Editing a nanobody against a phage minor tail protein

The starting design is a 117-residue nanobody set against a strand and a neighbouring helix of a minor tail protein from an unclassified Caudoviricetes phage. All structures and binding effects described here are predicted by computation, and none is an experimental result.

Target sequence: MTITETPTYTVRAMADGMILSDLTGGDWESAKSAYAALERYYLNLPDASLATGVTLQLFTESTGYVEYEVTFA

Starting nanobody: QVQLQESGGGLVQPGGSLRLSCAASGSISILLDLGWYRQAPGKQRELVAAIDILGITNYADSVKGRFTISRDNAKNTVYLQMNSLKPEDTAVYYCTAGGTLSNPNYWGQGTQVTVSS

Folding the sequences together gives this model.
Amino acid sequence: MTITETPTYTVRAMADGMILSDLTGGDWESAKSAYAALERYYLNLPDASLATGVTLQLFTESTGYVEYEVTFA
Amino acid sequence: QVQLQESGGGLVQPGGSLRLSCAASGSISILLDLGWYRQAPGKQRELVAAIDILGITNYADSVKGRFTISRDNAKNTVYLQMNSLKPEDTAVYYCTAGGTLSNPNYWGQGTQVTVSS
Repeated sequence: MTITETPTYTVRAMADGMILSDLTGGDWESAKSAYAALERYYLNLPDASLATGVTLQLFTESTGYVEYEVTFA
Repeated sequence: QVQLQESGGGLVQPGGSLRLSCAASGSISILLDLGWYRQAPGKQRELVAAIDILGITNYADSVKGRFTISRDNAKNTVYLQMNSLKPEDTAVYYCTAGGTLSNPNYWGQGTQVTVSS
């Protein structure tokens, strides 16, 4: 029996070893959209220093492979 | 460290409404995903509603259409508007912050909601 796997993705924001936000179970397009929205949120904070040290990742849930990543300075 | 303090619980008649509030405070200065869990006597804690920092919400099936989660980012506060309350909604309600949907990192001490004639 062949089972077709549909990959799912997580978008996760982290700082200081803590998960700030976790958007789990999305398909690729919804994950890309969430990643872009979170990236825009952190880039547009009124005080840019609030985002310092936040790492934002989009990764494939089944493998842990990180497709996109940024750490804000 | 994040401290969570719930308020707004109480006794209400079936069909009534309550609004819970939870203020987050502590040493972190950025937004976290926020949520509400509840625990009825003799039952496990269960997710009621969650709202991420983008404003996307998740609800337990048993509360969809009756409960609304919202957040005020300027006040670091999450709310749960509970309408059309039923006796089955009787529980201690806990505010949560951070972590994952199934495994929140920070928890408040809880506020009692009792729906009874």

Residues are numbered sequentially along each chain, not by an antibody scheme. The binder grips the target strand through backbone hydrogen bonds, from D33 in CDR1 to target L20 and from G99 in CDR3 to target I19. Binder D33 also hydrogen-bonds to target S21 and the backbone of target D22. In CDR2, I53 and L54 rest against the target helix carrying A34, A37, L38, Y41 and Y42. Each variant edits the running best and is compared with it.

Variant 1. What does L54I do in CDR2? Prediction: it comes out ahead and becomes the running best. Isoleucine touches the same target residues as leucine, A34, A37 and L38, but branches closer to the backbone, which may suit this helix surface. CDR1 also shifts: binder I30 gains a backbone hydrogen bond to target Y41, and binder L31 trades that tyrosine for target L20 and Y42.

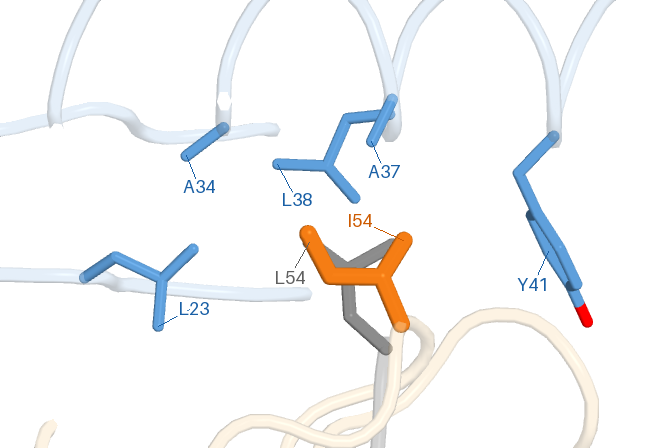
L54I beside target A34, A37, L38 and Y41, with the old side chain gray, the new one orange and target residues blue. These views use one predicted model apiece and draw its polar contacts as dashes; the discussion ignores those that don't recur across predictions.

Variant 2. How does I53W fare next door? Prediction: it is a far poorer predicted binder. Isoleucine lay against target L38, Y41 and Y42, whereas the tryptophan variant cannot be placed reliably on the target. The large indole ring probably lacks room against the helix.

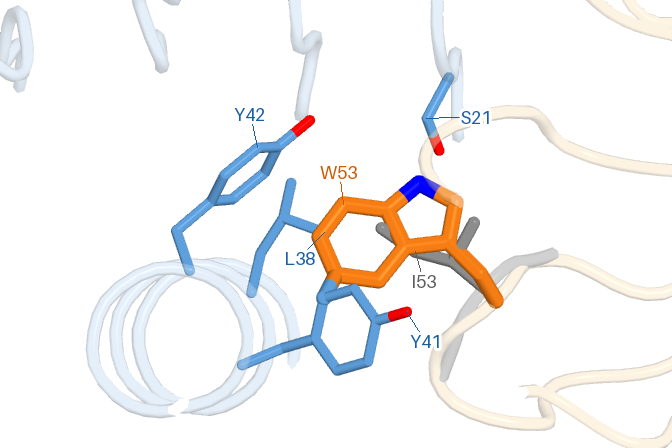
I53W with target L38, Y41 and Y42.

Variant 3. What follows from G98M and G99V together in CDR3? Prediction: the calculation strongly disfavors the pair. Binder G98 only grazed target I19 and L20, while G99 bonded to the I19 backbone. No dependable binding arrangement remains. Side chains may crowd this close approach, though the pair cannot show which edit matters.

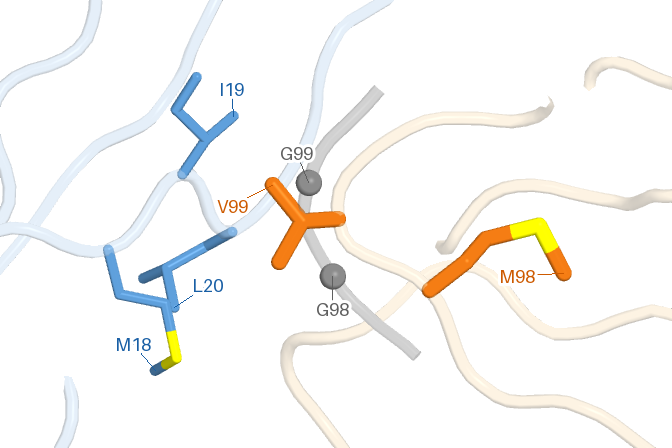
G98M and G99V near target M18, I19 and L20.

Variant 4. What about I53P in CDR2? Prediction: predicted affinity is higher, and the edit is carried forward. Proline keeps the contacts with target L38 and Y41 and gives up Y42, while binder I54 now reaches Y41. A compact ring that restrains the loop plausibly suits a spot where tryptophan seemed too large.

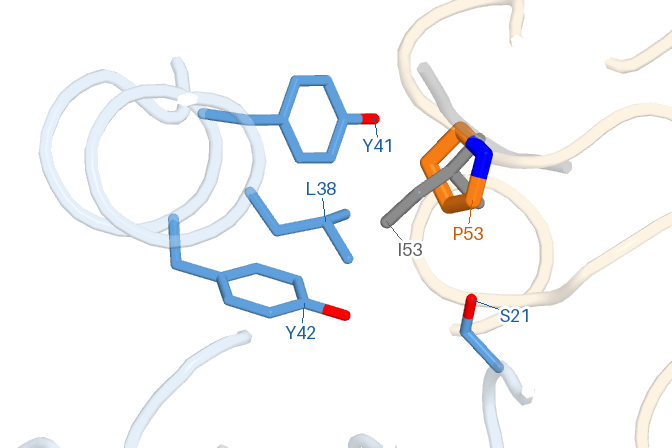
I53P facing target L38, Y41 and Y42.

Variant 5. How do D33I in CDR1 and I54T in CDR2 perform together? Prediction: they finish about level with the running best, which stays. Isoleucine keeps the backbone bond to target L20 but loses aspartate's bonds to S21 and D22. Threonine, branched like the isoleucine it replaces, still meets target A37, L38 and Y41. Binder L31 gains a backbone bond to target Y42 and leaves L45, so losses and gains may offset each other.

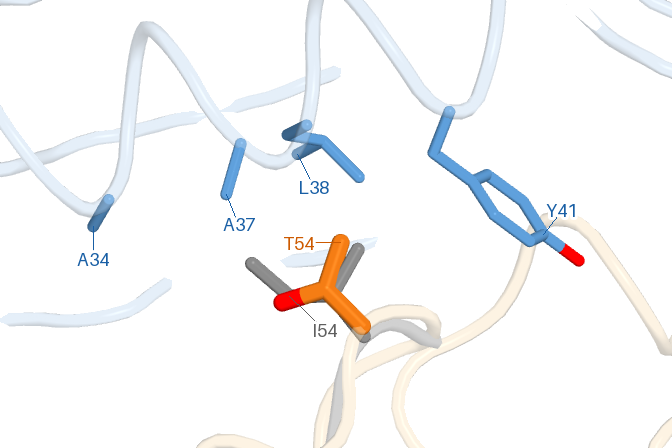
I54T beside target A37, L38 and Y41.

Variant 6. What is the effect of L32M in CDR1? Prediction: predicted affinity is essentially unchanged, and the edit is not kept. Methionine covers target L20 as leucine did, one hydrophobic side chain standing in for another. New hydrogen bonds from binder L31 and D33, and some rearrangement around target L23, bring no net advantage.

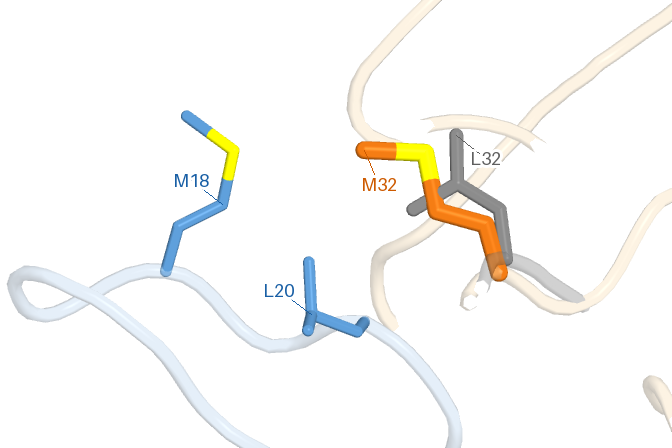
L32M near target M18 and L20.

Variant 7. What happens with G98L in CDR3? Prediction: it falls far behind. Glycine brushed target I19 and L20, and with leucine the model finds no convincing complex. A residue with little contact can still matter, perhaps because it leaves space or allows a backbone shape that others cannot.

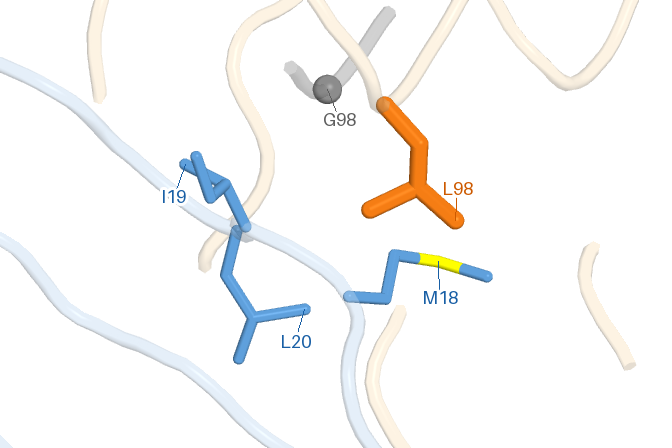
G98L near target M18, I19 and L20.

Variant 8. And G99L, one position along? Prediction: this is a much poorer predicted binder. Glycine made a backbone bond to target I19, but the leucine variant has no trustworthy placement. Changing either glycine alone is thus enough to upset the model, suggesting that CDR3 needs both to lie close to the strand.

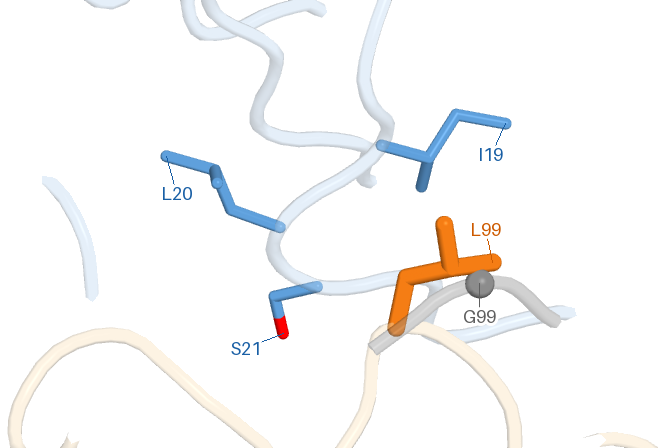
G99L beside target I19, L20 and S21.

Variant 9. Where does L31I in CDR1 land? Prediction: the calculation has no clear preference, so leucine stays. Isoleucine retains target Y42 and L45 but loses L20. Binder I30 and P53 pick up target P46 and S21, respectively, while binder D33 loses its hydrogen bond to S21. This hydrophobic patch seems to accept either isomer.

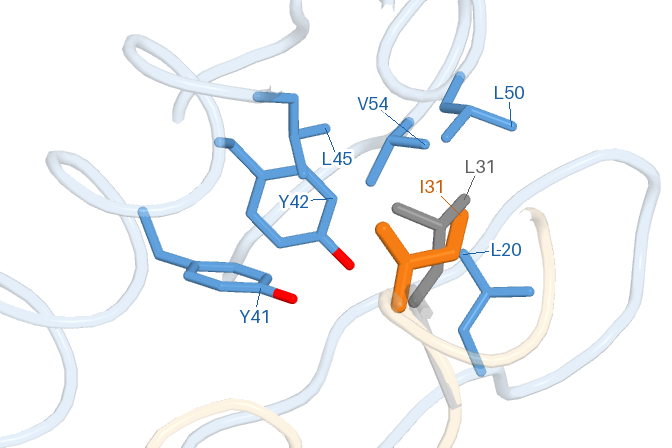
L31I among target L20, Y41, Y42 and L45.

Variant 10. What does I28L do in the same loop? Prediction: it comes out about even and is not adopted. Isoleucine only skimmed target M18, and leucine has no consistent target contact. Binder L31 also loses target L45. Position 28 appears too peripheral for this swap to matter.

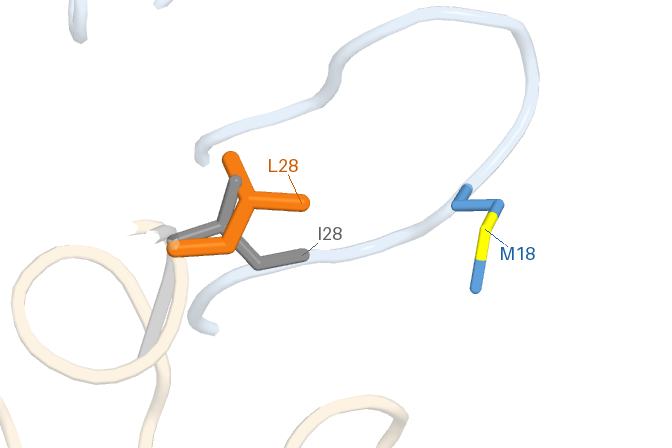
I28L near target M18.

Variant 11. How does D33V fare in CDR1? Prediction: predicted affinity is lower. Valine preserves the backbone bond to target L20 and still touches S21, but its nonpolar side chain cannot hydrogen-bond to S21 or the D22 backbone. Binder T100 also loses target D22. The missing polar contacts are a likely cost.

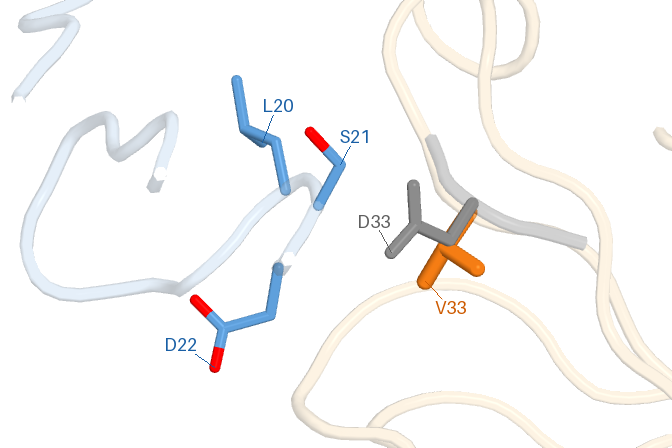
D33V against target L20, S21 and D22.

Variant 12. What comes of L32M in CDR1 with D52N in CDR2? Prediction: the pair is favored by the calculation and becomes the running best. Methionine now reaches target M18 as well as L20. Aspartate 52 lay against target L23, whereas asparagine only lightly touches S21, L23 and L38. Since L32M alone made little difference, the gain probably comes from D52N or the combination. Removing a charge near hydrophobic residues and the acidic target D22 may help.

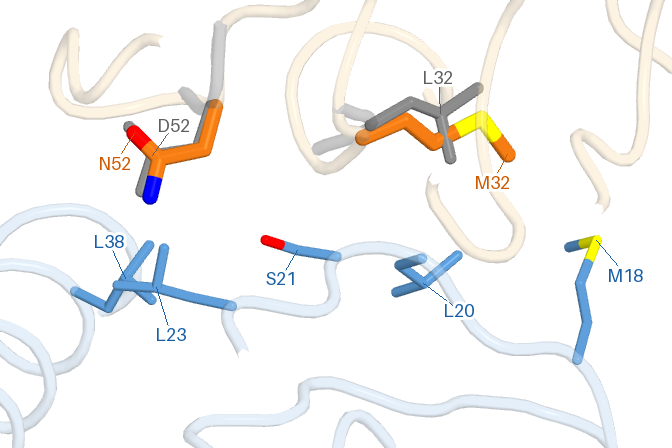
L32M and D52N with target M18, L20, S21, L23 and L38.

Variant 13. What does D33P do at the target strand? Prediction: it comes out far behind. Proline has no backbone NH to donate, and the bond to target L20 disappears along with those to S21 and D22. Binder G99 picks up a backbone bond to L20, but binder M32 and Y106 both lose target M18, suggesting a wider disturbance.

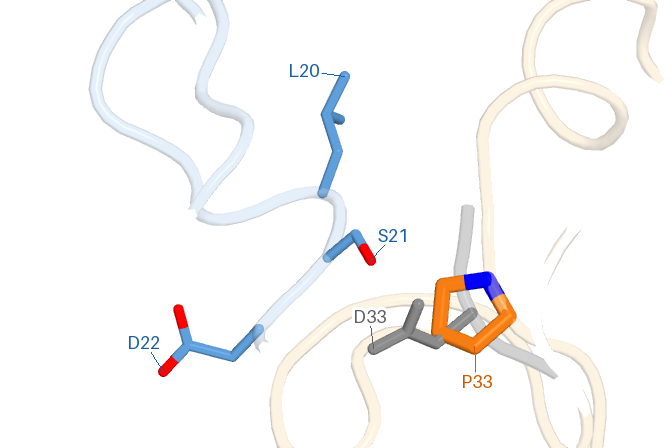
D33P against target L20, S21 and D22.

Variant 14. How does I54W perform against the helix? Prediction: it is a poorer predicted binder. Tryptophan keeps target A37 and L38 but exchanges Y41 for A34, and binder I56 loses target L23. The ring can be accommodated, yet this surface seems better matched by a smaller, branched side chain.

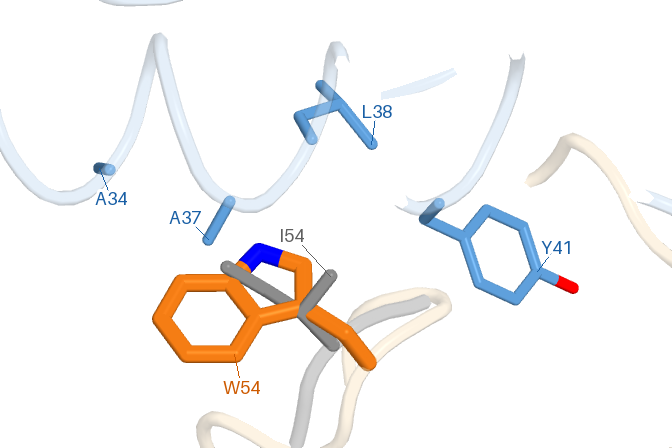
I54W beside target A34, A37, L38 and Y41.

Variant 15. What about D33A in CDR1? Prediction: predicted affinity is much lower. Alanine keeps the backbone bond to target L20 and contact with S21, but loses both other hydrogen bonds. Because alanine is small, crowding is an unlikely cause, which points to the value of aspartate's polar group.

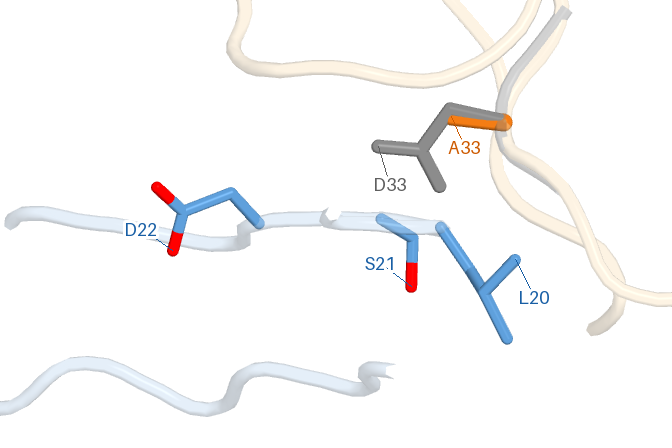
D33A against target L20, S21 and D22.

Variant 16. How does D33I behave on its own? Prediction: the calculation disfavors it. Like valine, isoleucine holds the backbone bond to target L20 without aspartate's bonds to S21 and D22. Binder I30 regains contact with target L50, evidently too little to compensate. The level result in variant 5 may have depended on I54T or on the earlier background.

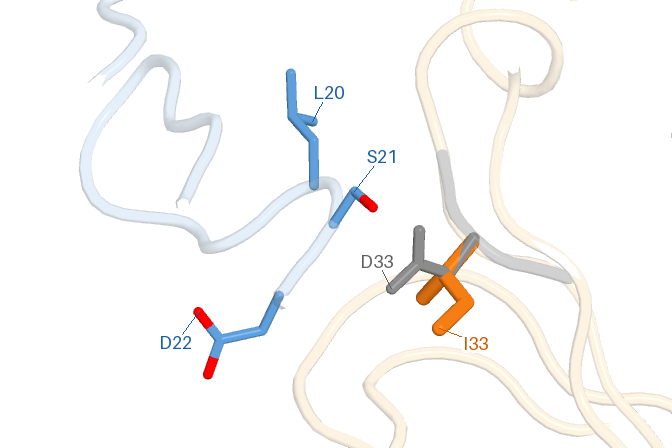
D33I against target L20, S21 and D22.

Variant 17. What follows from M32V in CDR1 with N105Y in CDR3? Prediction: the pair comes out behind. The shorter valine keeps target L20 but no longer reaches M18. Tyrosine preserves asparagine's contact with target M18 and hydrogen bond to the I19 backbone, and also leans on I19. Lost reach at position 32 could be the cost, but neither edit is tested alone.

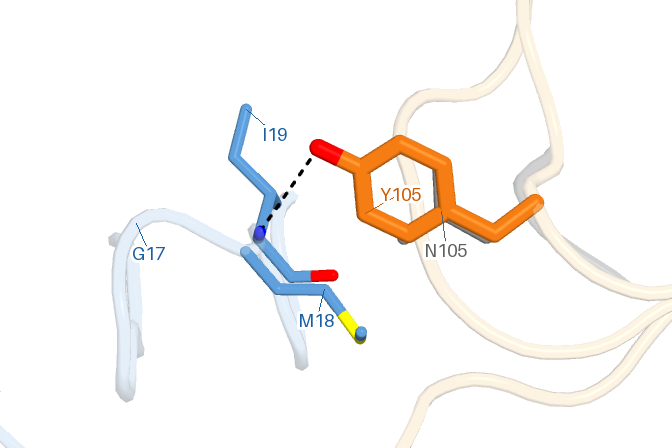
N105Y near target G17, M18 and I19.

Variant 18. Where does D33L in CDR1 land? Prediction: it is a far poorer predicted binder. Leucine resembles aspartate in shape and keeps the backbone bond to target L20, but cannot bond to S21 or D22, and new hydrophobic contacts elsewhere do not make up for that. The contacts do not explain why leucine and alanine fare worse than valine and isoleucine.

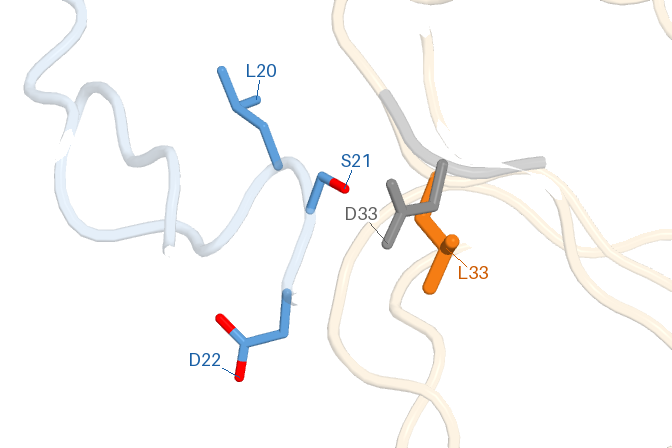
D33L against target L20, S21 and D22.

Variant 19. How do S27T and D33I fare together in CDR1? Prediction: the calculation strongly disfavors them. Threonine touches target L50 as serine did, while isoleucine again loses the bonds to target S21 and D22. The drop exceeds that of D33I alone, so S27T seems to add a penalty in this pairing, for no reason visible in the contacts.

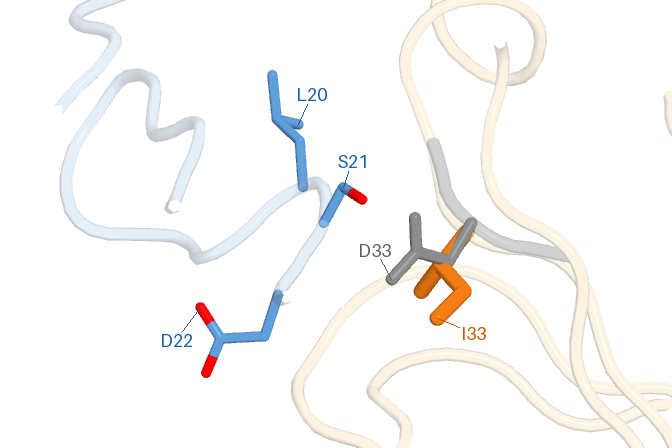
D33I against target L20, S21 and D22.

The overall best is variant 12, which carries L32M, D52N, I53P and L54I and is a far better predicted binder than the starting design.

Final nanobody: QVQLQESGGGLVQPGGSLRLSCAASGSISILMDLGWYRQAPGKQRELVAAINPIGITNYADSVKGRFTISRDNAKNTVYLQMNSLKPEDTAVYYCTAGGTLSNPNYWGQGTQVTVSS

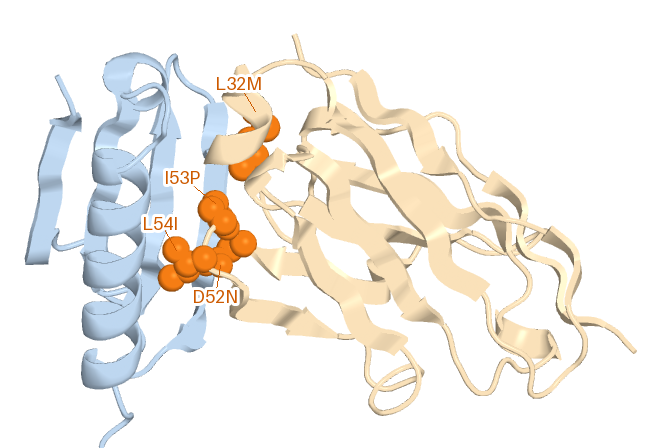
The whole final complex, with the target pale blue, the binder pale orange and side chains that differ from the start as orange spheres.

Along the target strand, the predictions favor close backbone pairing supported by polar side chains. Binder D33 bonds to target L20, S21 and D22, and every substitution tested alone there lowers predicted affinity. Binder G98 and G99 are best left as glycines, apparently so that CDR3 can reach the backbone of target I19. Binder M32 covers target M18 and L20, while binder N105 and Y106 also meet M18.

On the target helix, the predictions favor compact nonpolar residues: binder P53 against L38 and Y41, and binder I54 against A37, L38 and Y41. Binder position 31 takes leucine or isoleucine beside target Y42, and neutral N52 is favored in combination with M32. The changes to avoid, according to the predictions, are tryptophan at 53 or 54, bulky side chains at 98 or 99, and proline or other nonpolar replacements for D33.